# Designing a nanobody against a GIY-YIG nuclease family protein

The target is a GIY-YIG nuclease family protein from Alphaproteobacteria. The site is mainly one face of a helix near its C-terminus, together with the loop that follows, and the binder is a 119-residue nanobody (VHH).

Target sequence: MNTIDRKAAISAYKERKAPTGIYLIRFAPTGQAWVGRAGDLDKIQNRIWFTLQHGSHVNKSLQAAWNSNRAEDFALERLEEIDKELTGYLRDRTLKDRLIHWAFELGAETV

Starting nanobody: QWQLVESGGGLVQAGGSLRLSCTASGFSSSIYAGGWYRQTAGNEREWVAFIGSGDDTYYADSVKGRFTISRDNAKNTVYLQMNSLKPEDTAVYYCAAVSPDDLRGYIYWGQGTPVTVSS

Here is the predicted structure of the unmutated complex.
């Protein structure tokens, strides 16, 4: 790979869009579920786990479940990645709509 | 303050039809999204149908082709048209909706309307 090809590869990597979409948190012992949206599904689990470990998550039911149970009983799953070509208003509207759809289909609380 | 009231349930013969209605009150404008669930005794609530903010519709496999969800924003009402009813459709039907006022997308529930399909 020559210098021009390497610069092109680095530039393409930097322009790569984050996987945006909808995630599910499930508490395995009861099946209790929460759904949320993320701008970057690759980073969301670490951010949520860190927040829960420090007692600062804004969703009271999720934080309460976390505080009373073992972290190993919780899992995060990716439910849906939205079209990477969506930007701005259309992206945000699509995320809200897909979040609500999954909350209805799964009977889950939104976070 | 926010209320969902279901109506239209009752007893119907297999193969018959019913139309359920769910009217929202206390919301600042028309519902953002709505849906129907059903529950038989001793079982968890089962999702039936959903209508999104753009009027896109989704159905559980067990009701596709027989049930149609719709809404009338002027009446702030969500409908479930149930055709070709089977005894397996017997349940208490619950309306659910998301208020345009709730930034978190909290789902509000009705009290339920019973539907019985006799064979």
């Amino acid at each position: 790979m020559n210098t021009i090809d390497r610069k092109a590869a680095i530039s393409a990597y930097k322009e790569r869009k984050a996987p945006t979409g909808i995630y599910l948190i499930r508490f395995a012992p009861t099946g209790q579920a929460w759904v949320g949206r993320a701008g970057d599904l690759d980073k969301i689990q670490n951010r949520i786990w860190f927040t829960l470990q420090h007692g600062s998550h804004v969703n009271k039911s999720l934080q309460a479940a976390w505080n009373s149970n073992r972290a190993e009983d919780f899992a995060l799953e990716r439910l849906e990645e939205i079209d990477k070509e969506l930007t701005g208003y259309l992206r945000d509207r699509t995320l809200k709509d897909r979040l609500i759809h999954w909350a209805f289909e799964l009977g889950a609380e939104t976070v | 303050q926010w209320q969902l009231v279901e109506s239209g349930g009752g007893l119907v013969q297999a193969g018959g039809s019913l139309r359920l209605s769910c009217t929202a009150s206390g919301f600042s404008s028309s519902i953002y999204a709505g849906g129907w669930y059903r529950q038989t005794a001793g079982n968890e609530r089962e999702w039936v149908a959903f209508i999104g903010s753009g009027d896109d519709t989704y159905y559980a496999d067990s009701v596709k082709g027989r049930f149609t969800i719709s809404r009338d924003n002027a009446k702030n009402t969500v409908y479930l048209q149930m055709n070709s009813l089977k005894p397996e459709d017997t349940a208490v039907y619950y309306c659910a909706a998301v208020s345009p006022d709730d930034l978190r997308g909290y789902i509000y529930w009705g009290q339920g309307t019973p539907v019985t399909v006799s064979s």

Every structure and outcome here reflects a computed picture of the interface rather than a laboratory measurement. Numbering is sequential along each chain and follows no antibody scheme.

In the starting model, the nanobody's three binding loops (CDR1, CDR2 and CDR3) and its framework residues Y37 and W47 meet the helix, which presents hydrophobic I100 and F104 among polar K96, D97, H101 and E105. Each variant is built from the current lead, initially the starting nanobody, and compared with it.

## CDR3 beside the target's C-terminal loop

Problem: Is Y106R predicted to impair binding of this nanobody to the target?

Solution: No, predicted binding improves, and the variant becomes the current lead. Tyrosine and arginine at this CDR3 position both only graze target T110, so the contacts do not explain the gain.

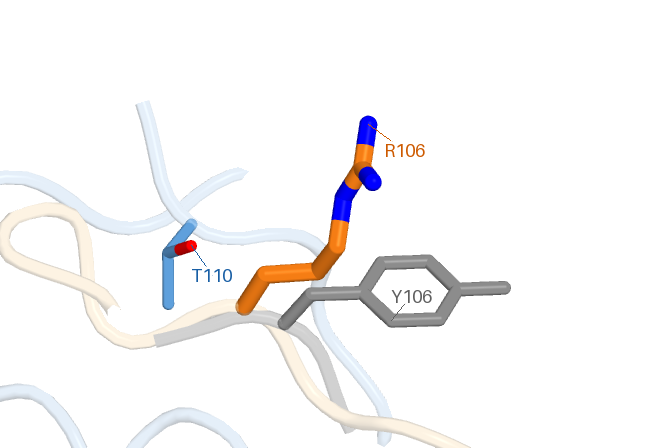
Y106R near target T110, with the old side chain in gray, the new one in orange and target residues in blue. These views use one predicted model apiece and draw its polar contacts as dashes; a bond that most other predictions lack is treated as absent in the text.

## The loops around the target helix

Problem: Predicted gain, loss or no change from G35K/F50Y?

Solution: A large loss. In the lead, G35 in CDR1 lightly touches target F104, while F50 in CDR2 rests against target I100, H101 and F104. The variant cannot be placed reliably. A long, charged lysine or an added hydroxyl may disturb this largely hydrophobic patch, but their effects cannot be separated.

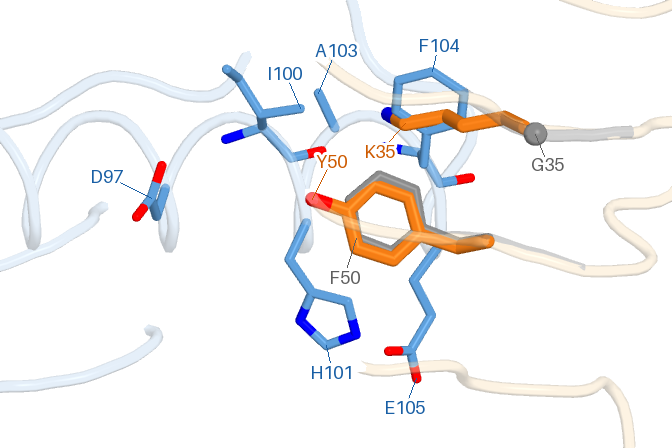
G35K/F50Y laid onto the earlier design's pose, with target residues including I100, H101 and F104.

Problem: Is Y32F/V98F expected to bind better than, worse than or the same as the current lead?

Solution: Much worse. The lead's Y32, in CDR1, lies against target K96 and I100 and hydrogen-bonds to D97. Its V98, in CDR3, contacts target I100 and F104. No dependable arrangement emerges for the variant, which could reflect the missing hydroxyl at 32, the extra bulk at 98, or both.

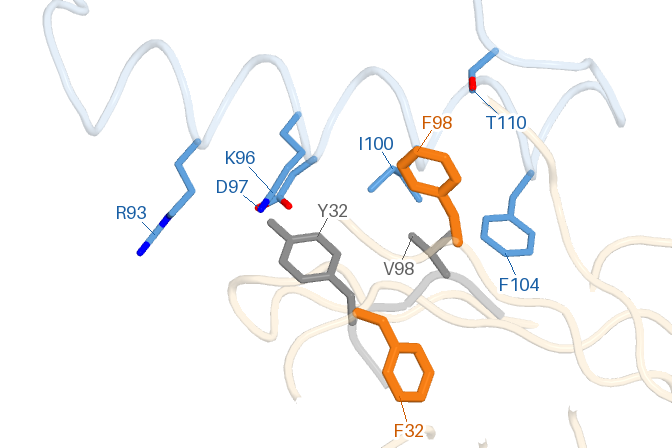
Y32F/V98F with target residues including K96, D97, I100 and F104.

Problem: Does Y32D impair modelled binding?

Solution: Yes, severely, and the nanobody's position becomes uncertain. Aspartate lacks the ring that covers target K96 and I100, and it would bring a negative charge near target D97, probably replacing a hydrogen bond with repulsion.

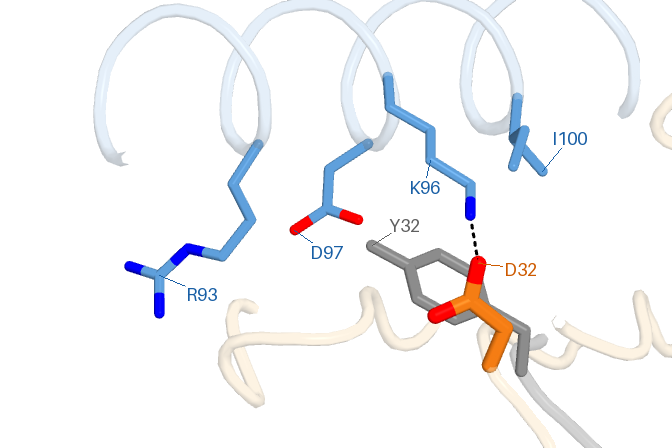
Y32D with target R93, K96, D97 and I100.

## CDR3 along the helix and loop

Problem: Gain, loss or no change in predicted binding from G105R?

Solution: A large loss. The lead's G105 sits just within reach of target I100 and T110, whereas the arginine variant has no trustworthy placement. The space between helix and loop may be unable to take such a long, charged side chain.

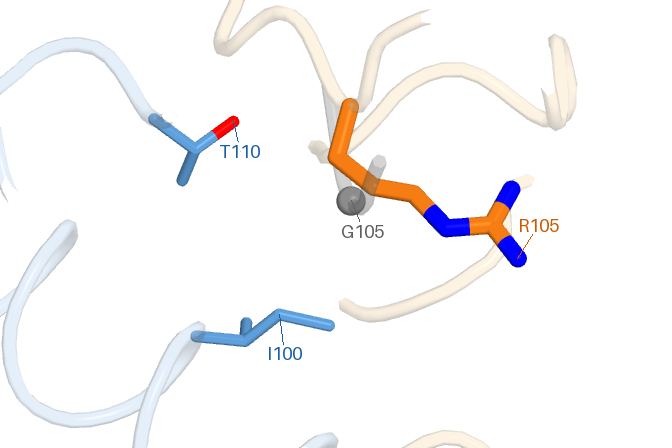
G105R with target I100 and T110.

Problem: Is V98L better, worse or the same as the current lead in computed binding?

Solution: Far worse. The lead's valine fits against target I100 and F104, but leucine yields no reliable complex. Both are hydrophobic, so shape is the likely issue: leucine is longer and branches farther from the backbone.

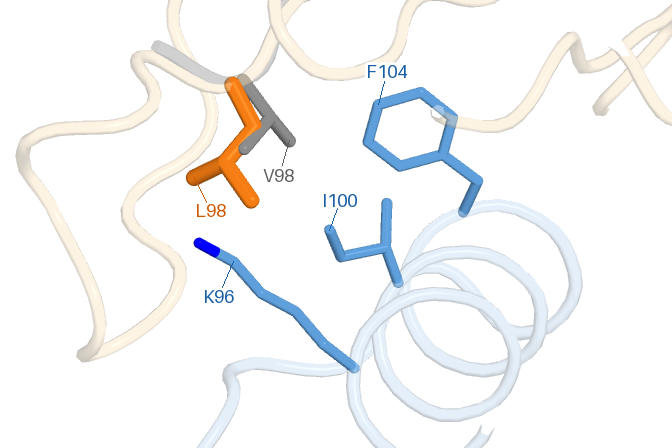
V98L with target K96, I100 and F104.

Problem: Is V98W expected to impair binding?

Solution: Yes, greatly. Valine's contacts with target I100 and F104 give way to an uncertain interface. As with leucine, the inference is that a larger side chain holds the nanobody away from the helix.

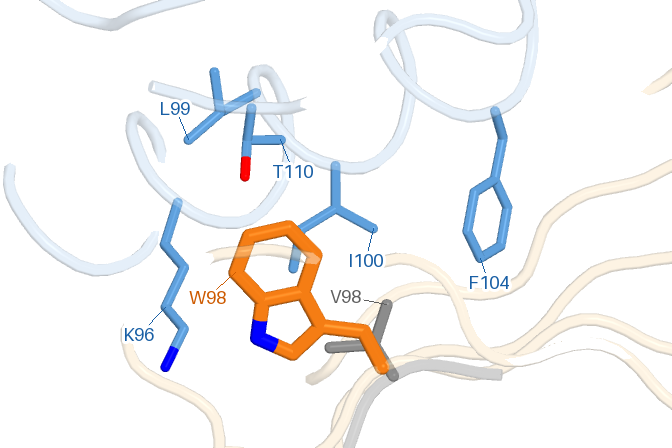
V98W with target residues including L99, I100 and F104.

Problem: Computed gain, loss or no change from A96I?

Solution: A large loss. The lead's A96, at the base of CDR3, sets its methyl group against target F104. With isoleucine, the model cannot place the nanobody confidently. Alanine probably leaves room for the target's ring, which a branched side chain would crowd.

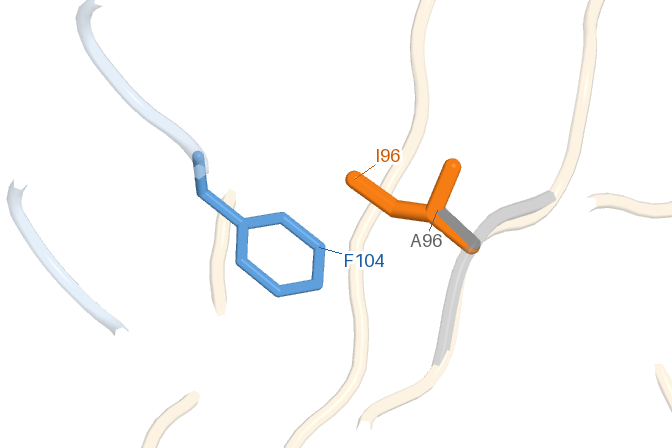
A96I laid onto the earlier design's pose, with target F104.

Problem: Is predicted binding of D102Y better, worse or the same as that of the current lead?

Solution: Much worse. The lead's D102 only brushes target K96, yet the variant has no dependable pose. So faint a contact does not explain the loss, though aspartate may offer charge attraction or support the shape of CDR3.

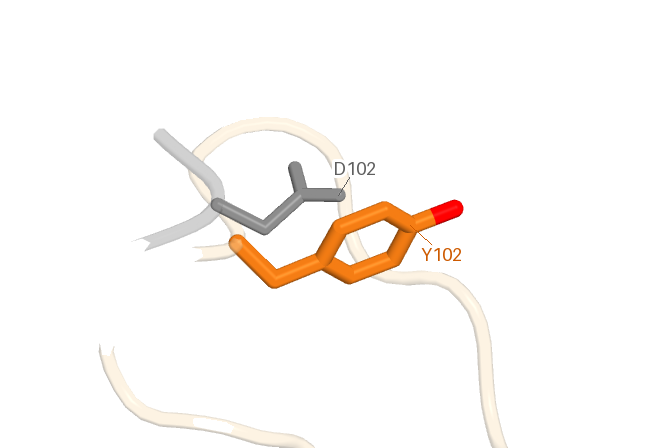
D102Y, with no target residue close enough to be drawn.

Problem: Does V98F/G105N impair predicted binding?

Solution: Yes, severely. In the lead, V98 meets target I100 and F104, and G105 skims target I100 and T110. Enlarging both leaves the interface unresolved. Crowding at 98 would agree with the leucine and tryptophan variants, but asparagine's share is unknown.

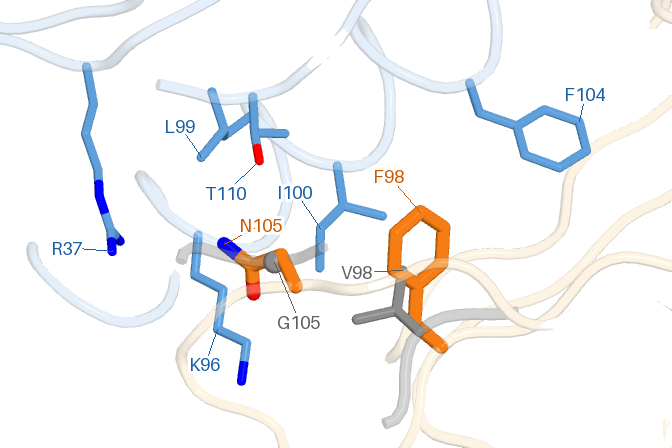
V98F/G105N with target residues including I100, F104 and T110.

## CDR1 against the helix

Problem: Modelled gain, loss or no change from A33V?

Solution: A large loss. The lead's A33 makes only glancing contact with target I100 and F104, and the valine variant cannot be positioned with confidence. Light contact need not mean spare room, and two added methyl groups may displace neighbouring side chains.

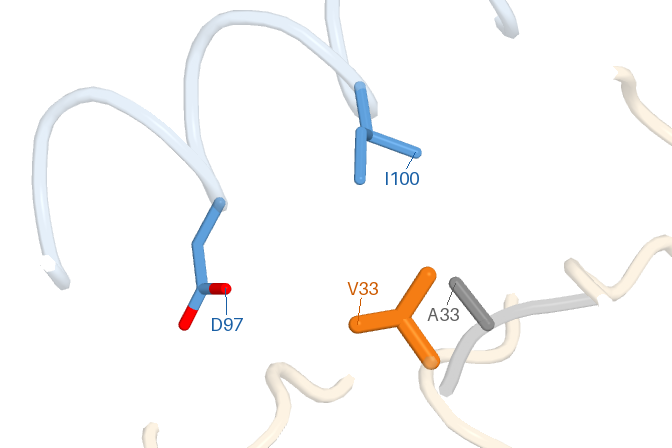
A33V with target D97 and I100.

Problem: Is A33F predicted to bind better than, worse than or the same as the current lead?

Solution: Far worse. Alanine's slight contact with target I100 and F104 is again replaced by an unreliable pose. With both a branched and an aromatic substitution faring poorly, this position appears to need a small residue.

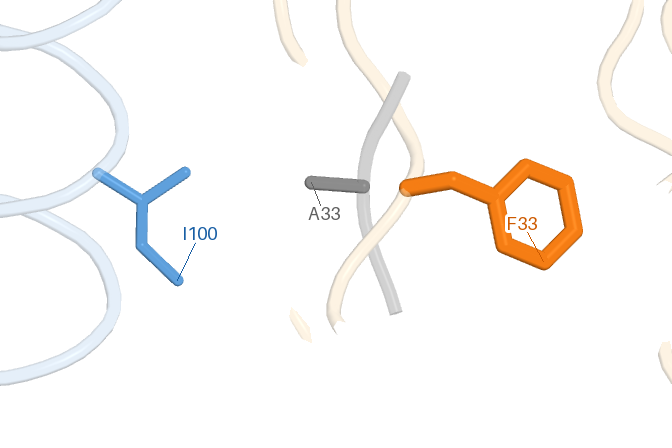
A33F with target I100.

Problem: Does Y32R impair computed binding?

Solution: Yes, greatly. Arginine could in principle pair with target D97, but no convincing complex emerges. Since either charge fares badly here, tyrosine's value probably lies in combining a ring against target K96 and I100 with a hydrogen bond to D97.

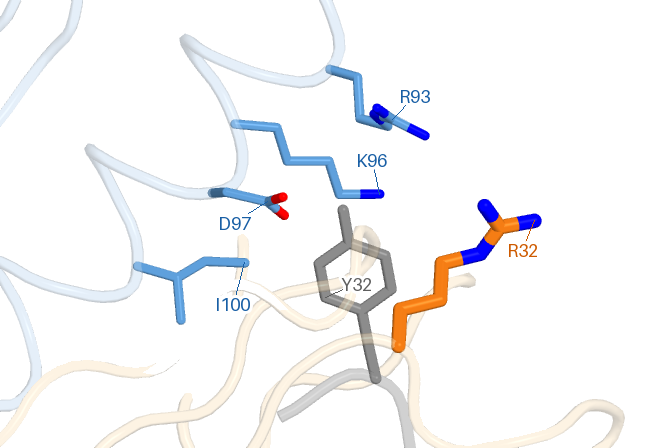
Y32R with target R93, K96, D97 and I100.

## The rim of the interface in CDR2 and CDR3

Problem: Predicted gain, loss or no change from R106P?

Solution: A large loss, so the current lead still carries Y106R alone. Its arginine only grazes target T110, while the proline variant lacks a reliable placement. Unlike tyrosine and arginine, proline restricts the backbone and has no amide hydrogen, so it may distort CDR3.

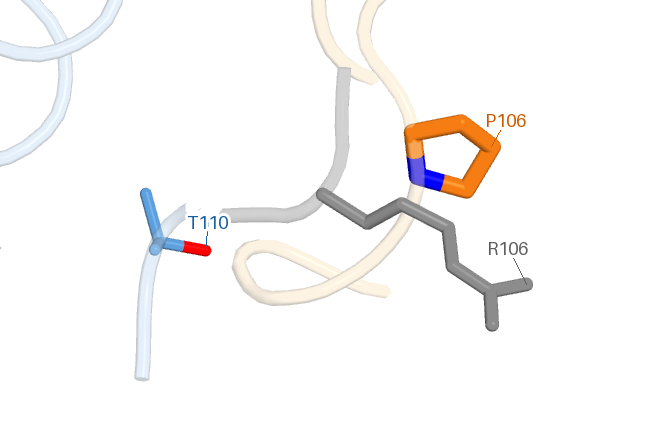
R106P with target T110.

Problem: Is D55G better, worse or the same as the current lead in modelled binding?

Solution: Better, and D55G joins Y106R in the current lead. Neither aspartate nor glycine at this CDR2 position keeps a consistent contact with the target, so the contacts offer no explanation. Glycine might let the loop turn more easily.

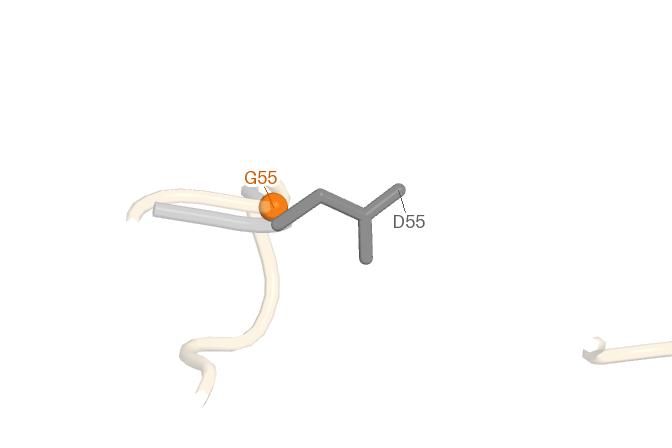
D55G, with no target residue near enough to be shown.

Problem: Is P100E/G105A expected to impair binding?

Solution: No, predicted binding improves, and both CDR3 substitutions enter the current lead. Binder P100 has no lasting target contact, whereas E100 lightly touches the oppositely charged target K96. Where G105 only skims target I100 and T110, A105 rests against I100 and hydrogen-bonds to T110 through its own backbone. Elsewhere, binder Y37 gains contact with target G107, and binder V98 loses its packing against target F104.

A methyl group plausibly fills a space too small for arginine. However, neither substitution is tested alone, so the gain belongs to the pair.

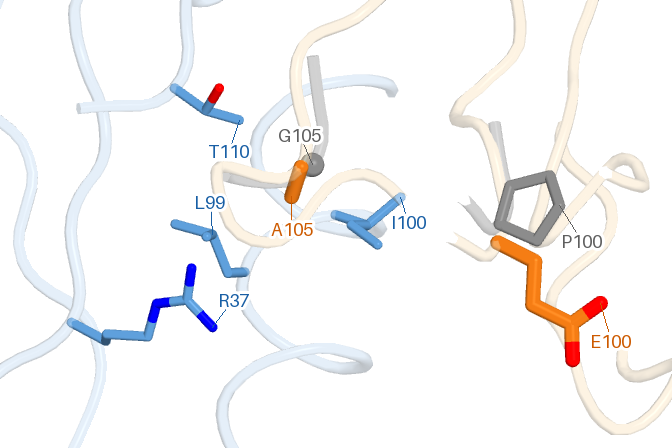
P100E/G105A with target R37, L99, I100 and T110.

## The whole interface

The best design overall is D55G/P100E/G105A/Y106R. Its predicted binding is far better than that of the starting nanobody, and its interface is modelled with confidence.

Final nanobody: QWQLVESGGGLVQAGGSLRLSCTASGFSSSIYAGGWYRQTAGNEREWVAFIGSGGDTYYADSVKGRFTISRDNAKNTVYLQMNSLKPEDTAVYYCAAVSEDDLRARIYWGQGTPVTVSS

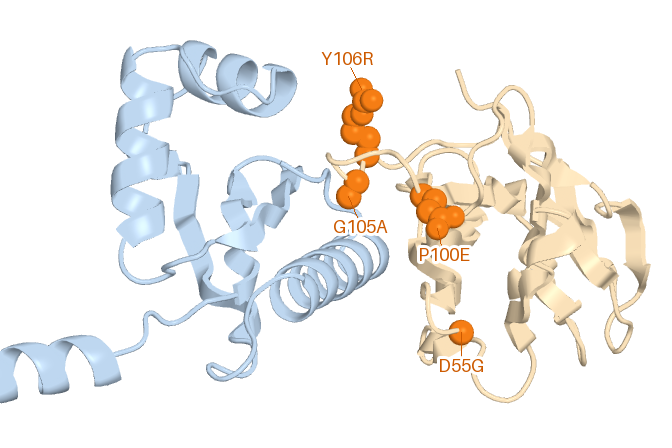
The final complex, with the target in pale blue, the nanobody in pale orange and the side chains that differ from the start as orange spheres.

The predictions favor a close hydrophobic fit around target I100 and F104. Binder Y37, W47, F50, A96 and I107 surround F104, while binder Y32, F50, V98 and A105 meet I100. The aromatic rings of binder F50 and Y58 also cover target H101.

Hydrogen bonds frame this patch. Binder Y32 and S53 engage target D97, and binder Y37 reaches the backbone of target F104. The CDR3 backbone bonds to target R37 through L103, and to target T110 through R104 and A105.

On the nanobody, the predictions favor tyrosine at 32, alanine at 33 and 96, valine at 98 and aspartate at 102, with G35 and F50 retained, although those two are only tested together. At the rim they favor glycine at 55, arginine at 106, and glutamate at 100 paired with alanine at 105. They disfavor charge at 32, added bulk at 33, 96 or 98, tyrosine at 102, arginine at 105 and proline at 106. In these models, the target rewards adjustments around the edge while the small side chains facing its helix stay small.